Interviewer: The target is an EthD domain-containing protein from Alphaproteobacteria: MPAAFFIVRATVTDPAKRAAFDAWYSREHVPDAVKSFGATRAWRYWSLTEPSLHHAMYQFPDQDALDRAMSGPHLDRLIADFNRDWPDETRTREMLVLAEEFVP

The starting binder is a nanobody, numbered sequentially along its chain: QVQLVESGGGLVQAGGSLRLSCGASGTIFSIDTAGWYRQASGKQRELVASIFLSGSTNYADSVKGRFTISRDNAKNTVYLQMNSLKPEDTAVYYCKALVRLRDDSPFYWGQGTQVTVSS

Folding the sequences together gives this model.
Amino acid sequence: MPAAFFIVRATVTDPAKRAAFDAWYSREHVPDAVKSFGATRAWRYWSLTEPSLHHAMYQFPDQDALDRAMSGPHLDRLIADFNRDWPDETRTREMLVLAEEFVP
Amino acid sequence: QVQLVESGGGLVQAGGSLRLSCGASGTIFSIDTAGWYRQASGKQRELVASIFLSGSTNYADSVKGRFTISRDNAKNTVYLQMNSLKPEDTAVYYCKALVRLRDDSPFYWGQGTQVTVSS
């Protein structure tokens, strides 16, 4: 079964907020999300071409596991937690199924 | 302000059928991942069926073979065809979807539609 992924991209327009956002996401939000979703791995990124843009990416063993996480009660709570602490920061979302992994 | 709106609920005899629809009450680009959930009185809300933009689907065991989730991407509408209805299917049915807007892709819940199956 191919792996599946959930990606959340947040825009932190005010540069003065980025250090606090970075620390909050690392200390609190990713660990909670990984545990709550049952994700197998997670990554965080700051974009090199758009400095305001932060990515969080969560890996799941398959599409069924992703579906269960997105359908569960924890997603709404995690969104509410984000909105409480970061009311001005918008987000876009993407869901992916692994088509190919190439290992040279 | 965008809101998901369910329709097609009502009172039906056991063994009957209903078709639920879910659409948006405002301007959107598209509906991505969507699902139907239900909550019976005194119980937790549960997933009934989900569908991705690709058309891939998933169903709760209790509805497999009786319910079919589908989508019409041109109309930005998601459907739940419910056949062979049983009294235990009585619940408020909710649509939840990832909605793509110009600068945002929020998850929205609908307000729910009542389905009552009489014996």

Where do they meet?

Designer: The site spans a helical stretch of the target, from Gln63 to Ile79, and a loop and strand from Thr90 to Met95. The binder's CDR2 and framework lie against the helical part, while CDR3 reaches both parts. Every structure and every change in binding described here is a computed prediction rather than a measurement.

Interviewer: Call the best design at any point the template. What does the substitution D103G do?

Designer: Binder Asp103, in CDR3, only grazes target Thr92. Glycine is predicted to weaken binding greatly, so the template stays. The candidate has no reliable pose, and such a slight contact cannot explain the loss. Glycine may make the loop too flexible.

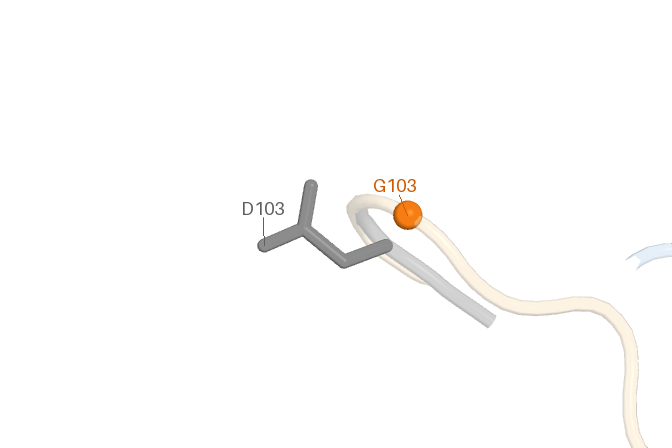
D103G is overlaid on the earlier pose, old side chain gray and new residue orange, with no target residue (otherwise blue) near enough to draw. In every panel, a dashed line is a polar contact in that particular model; the discussion ignores those that don't recur across predictions.

Interviewer: What about S105Y?

Designer: Binder Ser105, in CDR3, pairs its backbone with target Arg91, rests against Thr92 and hydrogen-bonds with Arg93. Predicted affinity decreases sharply, and serine stays. The model cannot place this candidate with confidence; perhaps a rigid ring is too bulky so close to the strand.

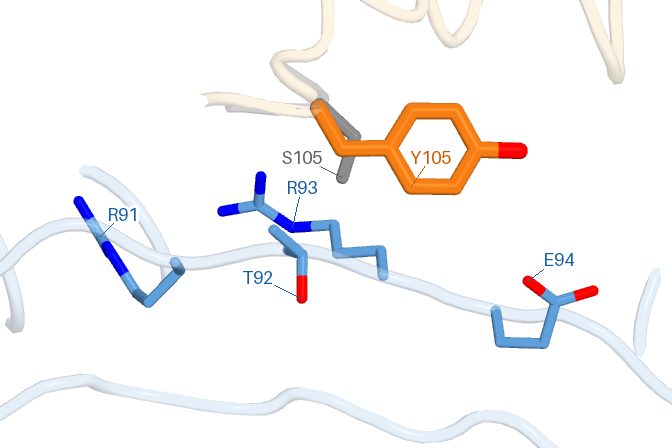
S105Y is overlaid on the earlier pose beside target Arg91, Thr92, Arg93 and Glu94.

Interviewer: And F52T, in CDR2?

Designer: Binder Phe52 lies against target Gln63, Asp67 and Met95. This candidate is expected to be a weaker binder and is set aside. Its pose is uncertain, but threonine is probably too short to cover the surface between helix and strand.

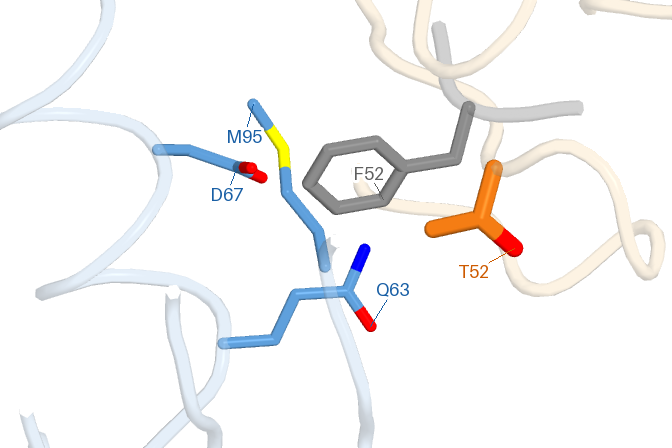
F52T is shown with target Gln63, Asp67 and Met95.

Interviewer: How does P106R/F107N fare?

Designer: In CDR3, Pro106 brushes target Arg93, while Phe107 nestles among target Phe6, Leu75, Arg93 and Met95. The pair is predicted to weaken binding severely and is dropped. No dependable pose emerges. Lost loop rigidity or lost hydrophobic contact could be responsible, and this candidate cannot separate them.

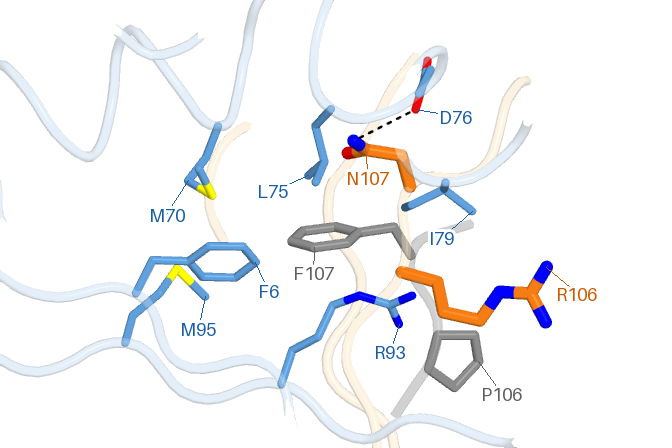
P106R/F107N is shown with target residues including Phe6, Leu75, Arg93 and Met95.

Interviewer: What happens with S105Q?

Designer: This replaces the binder serine lying along target Arg91 to Arg93. Predicted affinity increases greatly, and the candidate becomes the template. Gln105 keeps the hydrogen bonds and the Thr92 contact, and adds packing against Arg93. A longer, flexible, neutral side chain seems able to follow the arginine without disturbing the backbone pairing.

Elsewhere, binder Asp104 gains contact with target Thr90. Binder Thr33 and Phe52 lose their packing with target Met95 and Gln63, respectively, and binder Tyr37 loses its hydrogen bond to target Ser71.

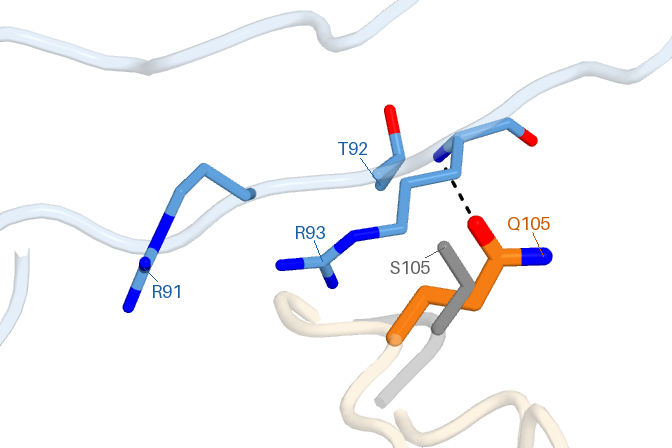
S105Q is shown with target Arg91, Thr92 and Arg93.

Interviewer: What about S56Q/N58R, in CDR2?

Designer: Binder Ser56 scarcely reaches target Gln63, and binder Asn58 hydrogen-bonds to target Asp67. Together the substitutions are predicted to strengthen binding, and both enter the template. Gln56 now hydrogen-bonds to Gln63, while Arg58 forms salt bridges with target Asp64 and Asp67. Longer side chains plausibly reach this polar, acidic helix better, though neither can take the credit alone.

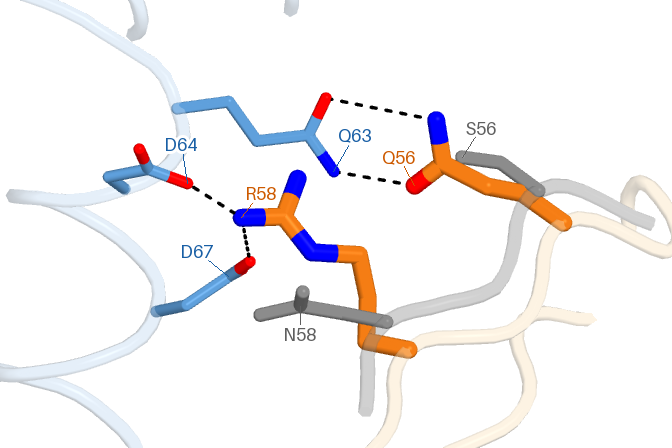
S56Q/N58R is shown with target Gln63, Asp64 and Asp67.

Interviewer: And Q105S on this template?

Designer: Binder Gln105 hydrogen-bonds to the target strand and lies against Thr92 and Arg93. With serine restored, the candidate is expected to be a much weaker binder, so glutamine stays. No trustworthy pose is found, suggesting that the new CDR2 contacts cannot make up for the glutamine.

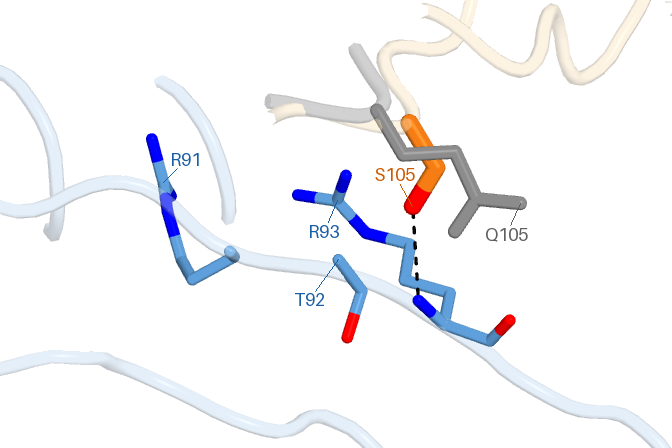
Q105S is shown with target Arg91, Thr92 and Arg93.

Interviewer: What does F52Y do?

Designer: In this template, binder Phe52 only skims target Gln63, Asp67 and Met95. Tyrosine is predicted to strengthen binding and is carried forward. It hydrogen-bonds to Asp67 and packs against Met95, so it probably suits this mixed surface by offering a hydroxyl with the reach that threonine lacks.

Binder Arg58 also settles against target Asp67, while coming near the like charge of target Arg68. Binder Trp109 gains packing with target Asp76, and binder Lys96 loses a hydrogen bond to the backbone of target Met70.

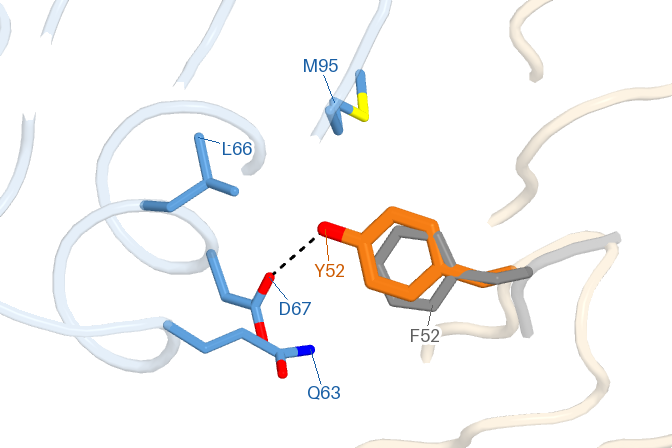
F52Y is shown with target Gln63, Leu66, Asp67 and Met95.

Interviewer: How about F107M?

Designer: Binder Phe107 now sits against target Leu75, Ile79 and Arg93. Predicted affinity decreases, and the template keeps phenylalanine. Methionine contacts target Leu75, Asp76 and Ile79 but gives up Arg93, and binder Trp109 loses its hydrogen bond to Asp76. New contacts from binder Tyr37 and Tyr52 apparently do not compensate. A broad ring may bridge helix and strand better than a slender chain.

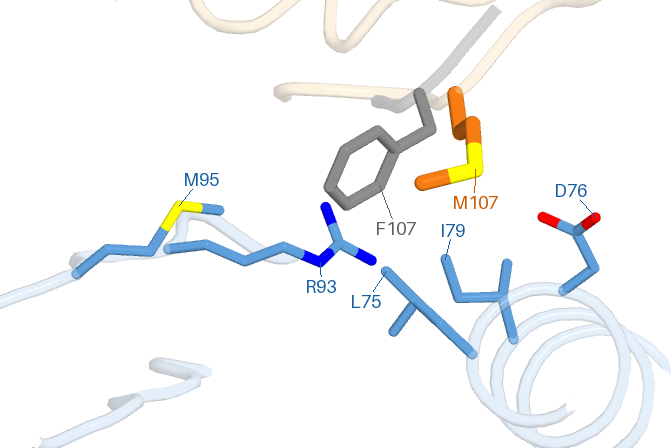
F107M is shown with target Leu75, Asp76, Ile79, Arg93 and Met95.

Interviewer: And R58I?

Designer: Binder Arg58 makes salt bridges with target Asp64 and Asp67, bonds to the Asp64 backbone and packs against Asp67, close to target Arg68. Predicted affinity is essentially unchanged, and the template stays. Isoleucine retains only the Asp67 packing. The salt bridges may add little overall, offset by repulsion from Arg68 and the cost of stripping water from charges.

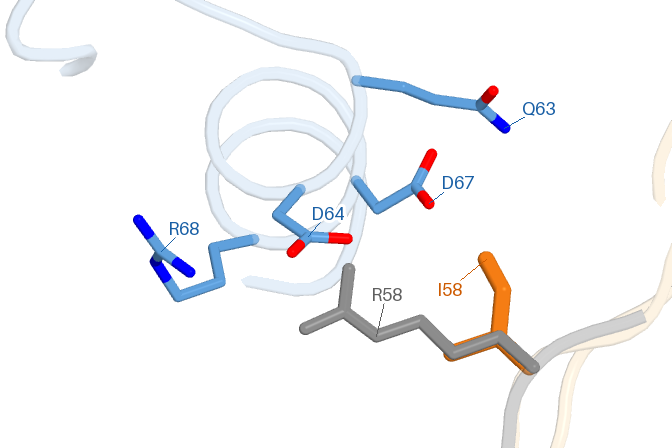
R58I is shown with target Gln63, Asp64, Asp67 and Arg68.

Interviewer: What comes of Q105E?

Designer: Binder Gln105 bonds with target Arg91 and Arg93 and packs against Thr92 and Arg93. Glutamate is predicted to weaken binding greatly and is not kept. The hydrogen bonds persist, but the Arg93 packing disappears. Although the nearby arginines might seem to invite an acid, partly burying a charge beside the strand's backbone may be costly.

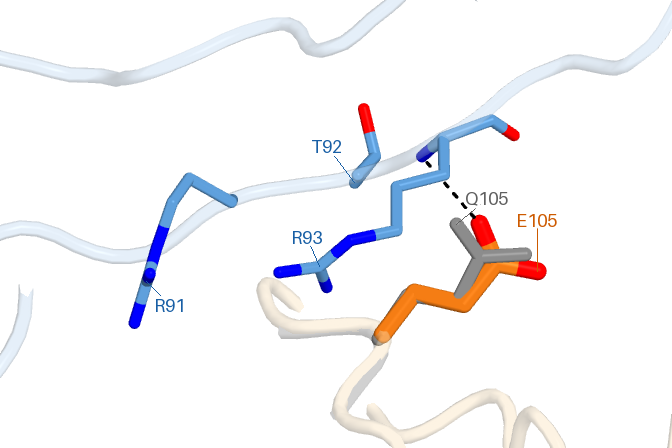
Q105E is shown with target Arg91, Thr92 and Arg93.

Interviewer: What about L98N/F107N?

Designer: Both CDR3 residues press against target Arg93, and Phe107 also meets target Leu75 and Ile79. The candidate is expected to be a far weaker binder, leaving the template in place. Both asparagines make only glancing contact. They are probably too small and polar for this patch, though their separate shares are unclear.

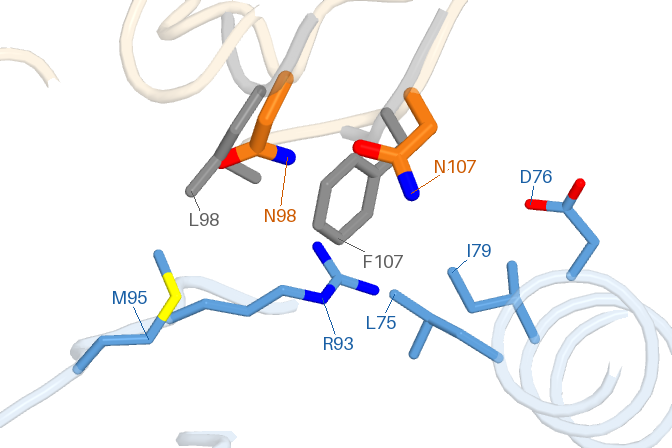
L98N/F107N is shown with target Leu75, Asp76, Ile79, Arg93 and Met95.

Interviewer: And L98T by itself?

Designer: Binder Leu98 rests on target Arg93. Predicted affinity decreases steeply, so leucine remains. Threonine makes no lasting contact with the target, which suggests that leucine's reach matters even with Phe107 intact.

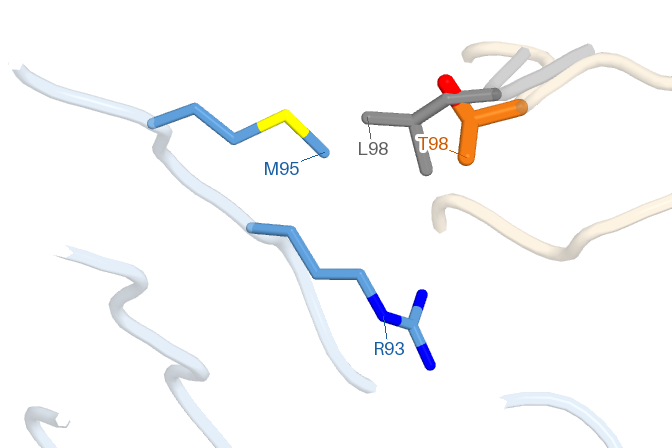
L98T is shown with target Arg93 and Met95.

Interviewer: How does P106L fare?

Designer: Binder Pro106 has only a faint contact with target Arg93. Leucine is predicted to weaken binding substantially and is discarded. It touches Arg93 just as lightly, while binder Trp109 loses its packing against target Asp76. The local contacts explain little; proline may hold CDR3 in the shape its neighbours need.

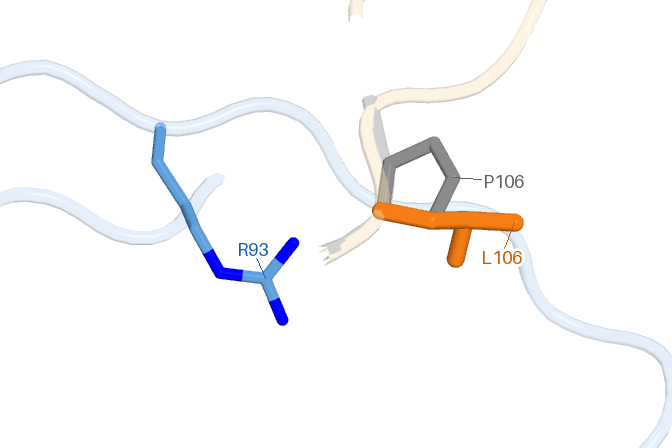
P106L is shown with target Arg93.

Interviewer: What does D103Y do?

Designer: In this template, binder Asp103 hydrogen-bonds through its backbone to target Thr90. Predicted affinity holds about level, and aspartate stays. Tyrosine makes the same bond. Alongside the glycine result on the starting design, this hints that backbone behaviour matters more here than charge.

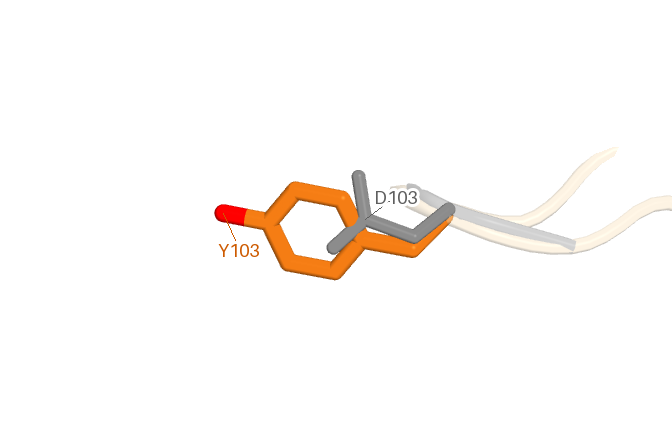
D103Y is shown with no target residue near enough to draw.

Interviewer: And L98W?

Designer: Binder Leu98 again starts against target Arg93. With tryptophan, the candidate is expected to be a much weaker binder, and the template stands. The ring reaches target Phe6, Met70, Arg93 and Met95, and binder Thr33 regains Met95, but binder Phe107 loses Arg93. The bulk probably disrupts the fit of CDR3 despite the added contacts.

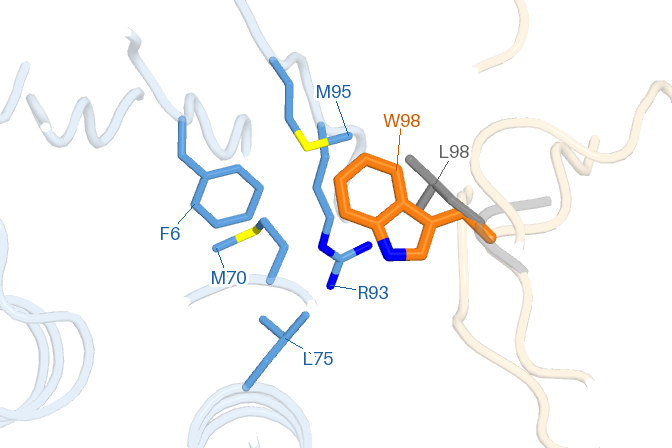
L98W is shown with target Phe6, Met70, Leu75, Arg93 and Met95.

Interviewer: Which design comes out best overall?

Designer: The one carrying F52Y/S56Q/N58R/S105Q. Its interface is confidently modelled, and it is expected to be a far stronger binder than the starting nanobody.

Its sequence is: QVQLVESGGGLVQAGGSLRLSCGASGTIFSIDTAGWYRQASGKQRELVASIYLSGQTRYADSVKGRFTISRDNAKNTVYLQMNSLKPEDTAVYYCKALVRLRDDQPFYWGQGTQVTVSS

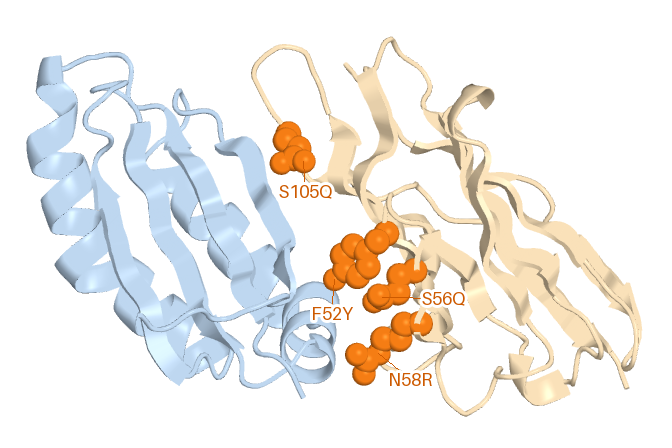
The whole final complex shows the target in pale blue and the binder in pale orange, with side chains that differ from the start as orange spheres.

Interviewer: So what does this target want from a binder?

Designer: The predictions favor a CDR3 that pairs with the target's strand and surrounds its Arg93. That means a neutral glutamine at binder position 105, a medium-sized hydrophobic leucine at 98, and a phenylalanine at 107 that also reaches target Leu75 and Ile79. Proline is favored at 106, probably for shape.

Along the helical part, they favor tyrosine at binder position 52, linking target Asp67 and Met95. Binder Gln56 and Arg58 help as a pair, although isoleucine serves about equally at 58. Binder Tyr37 and Leu47 lie against target Ser71, and binder Lys96 and Trp109 engage target Asp76, but no candidate tests those positions.

The predictions argue against glycine at binder position 103, threonine at 52, methionine at 107, leucine at 106, and serine, tyrosine or glutamate at 105. At 98, both shrinking and enlarging the side chain lower predicted affinity, so a close fit around Arg93 appears to matter more than extra contacts.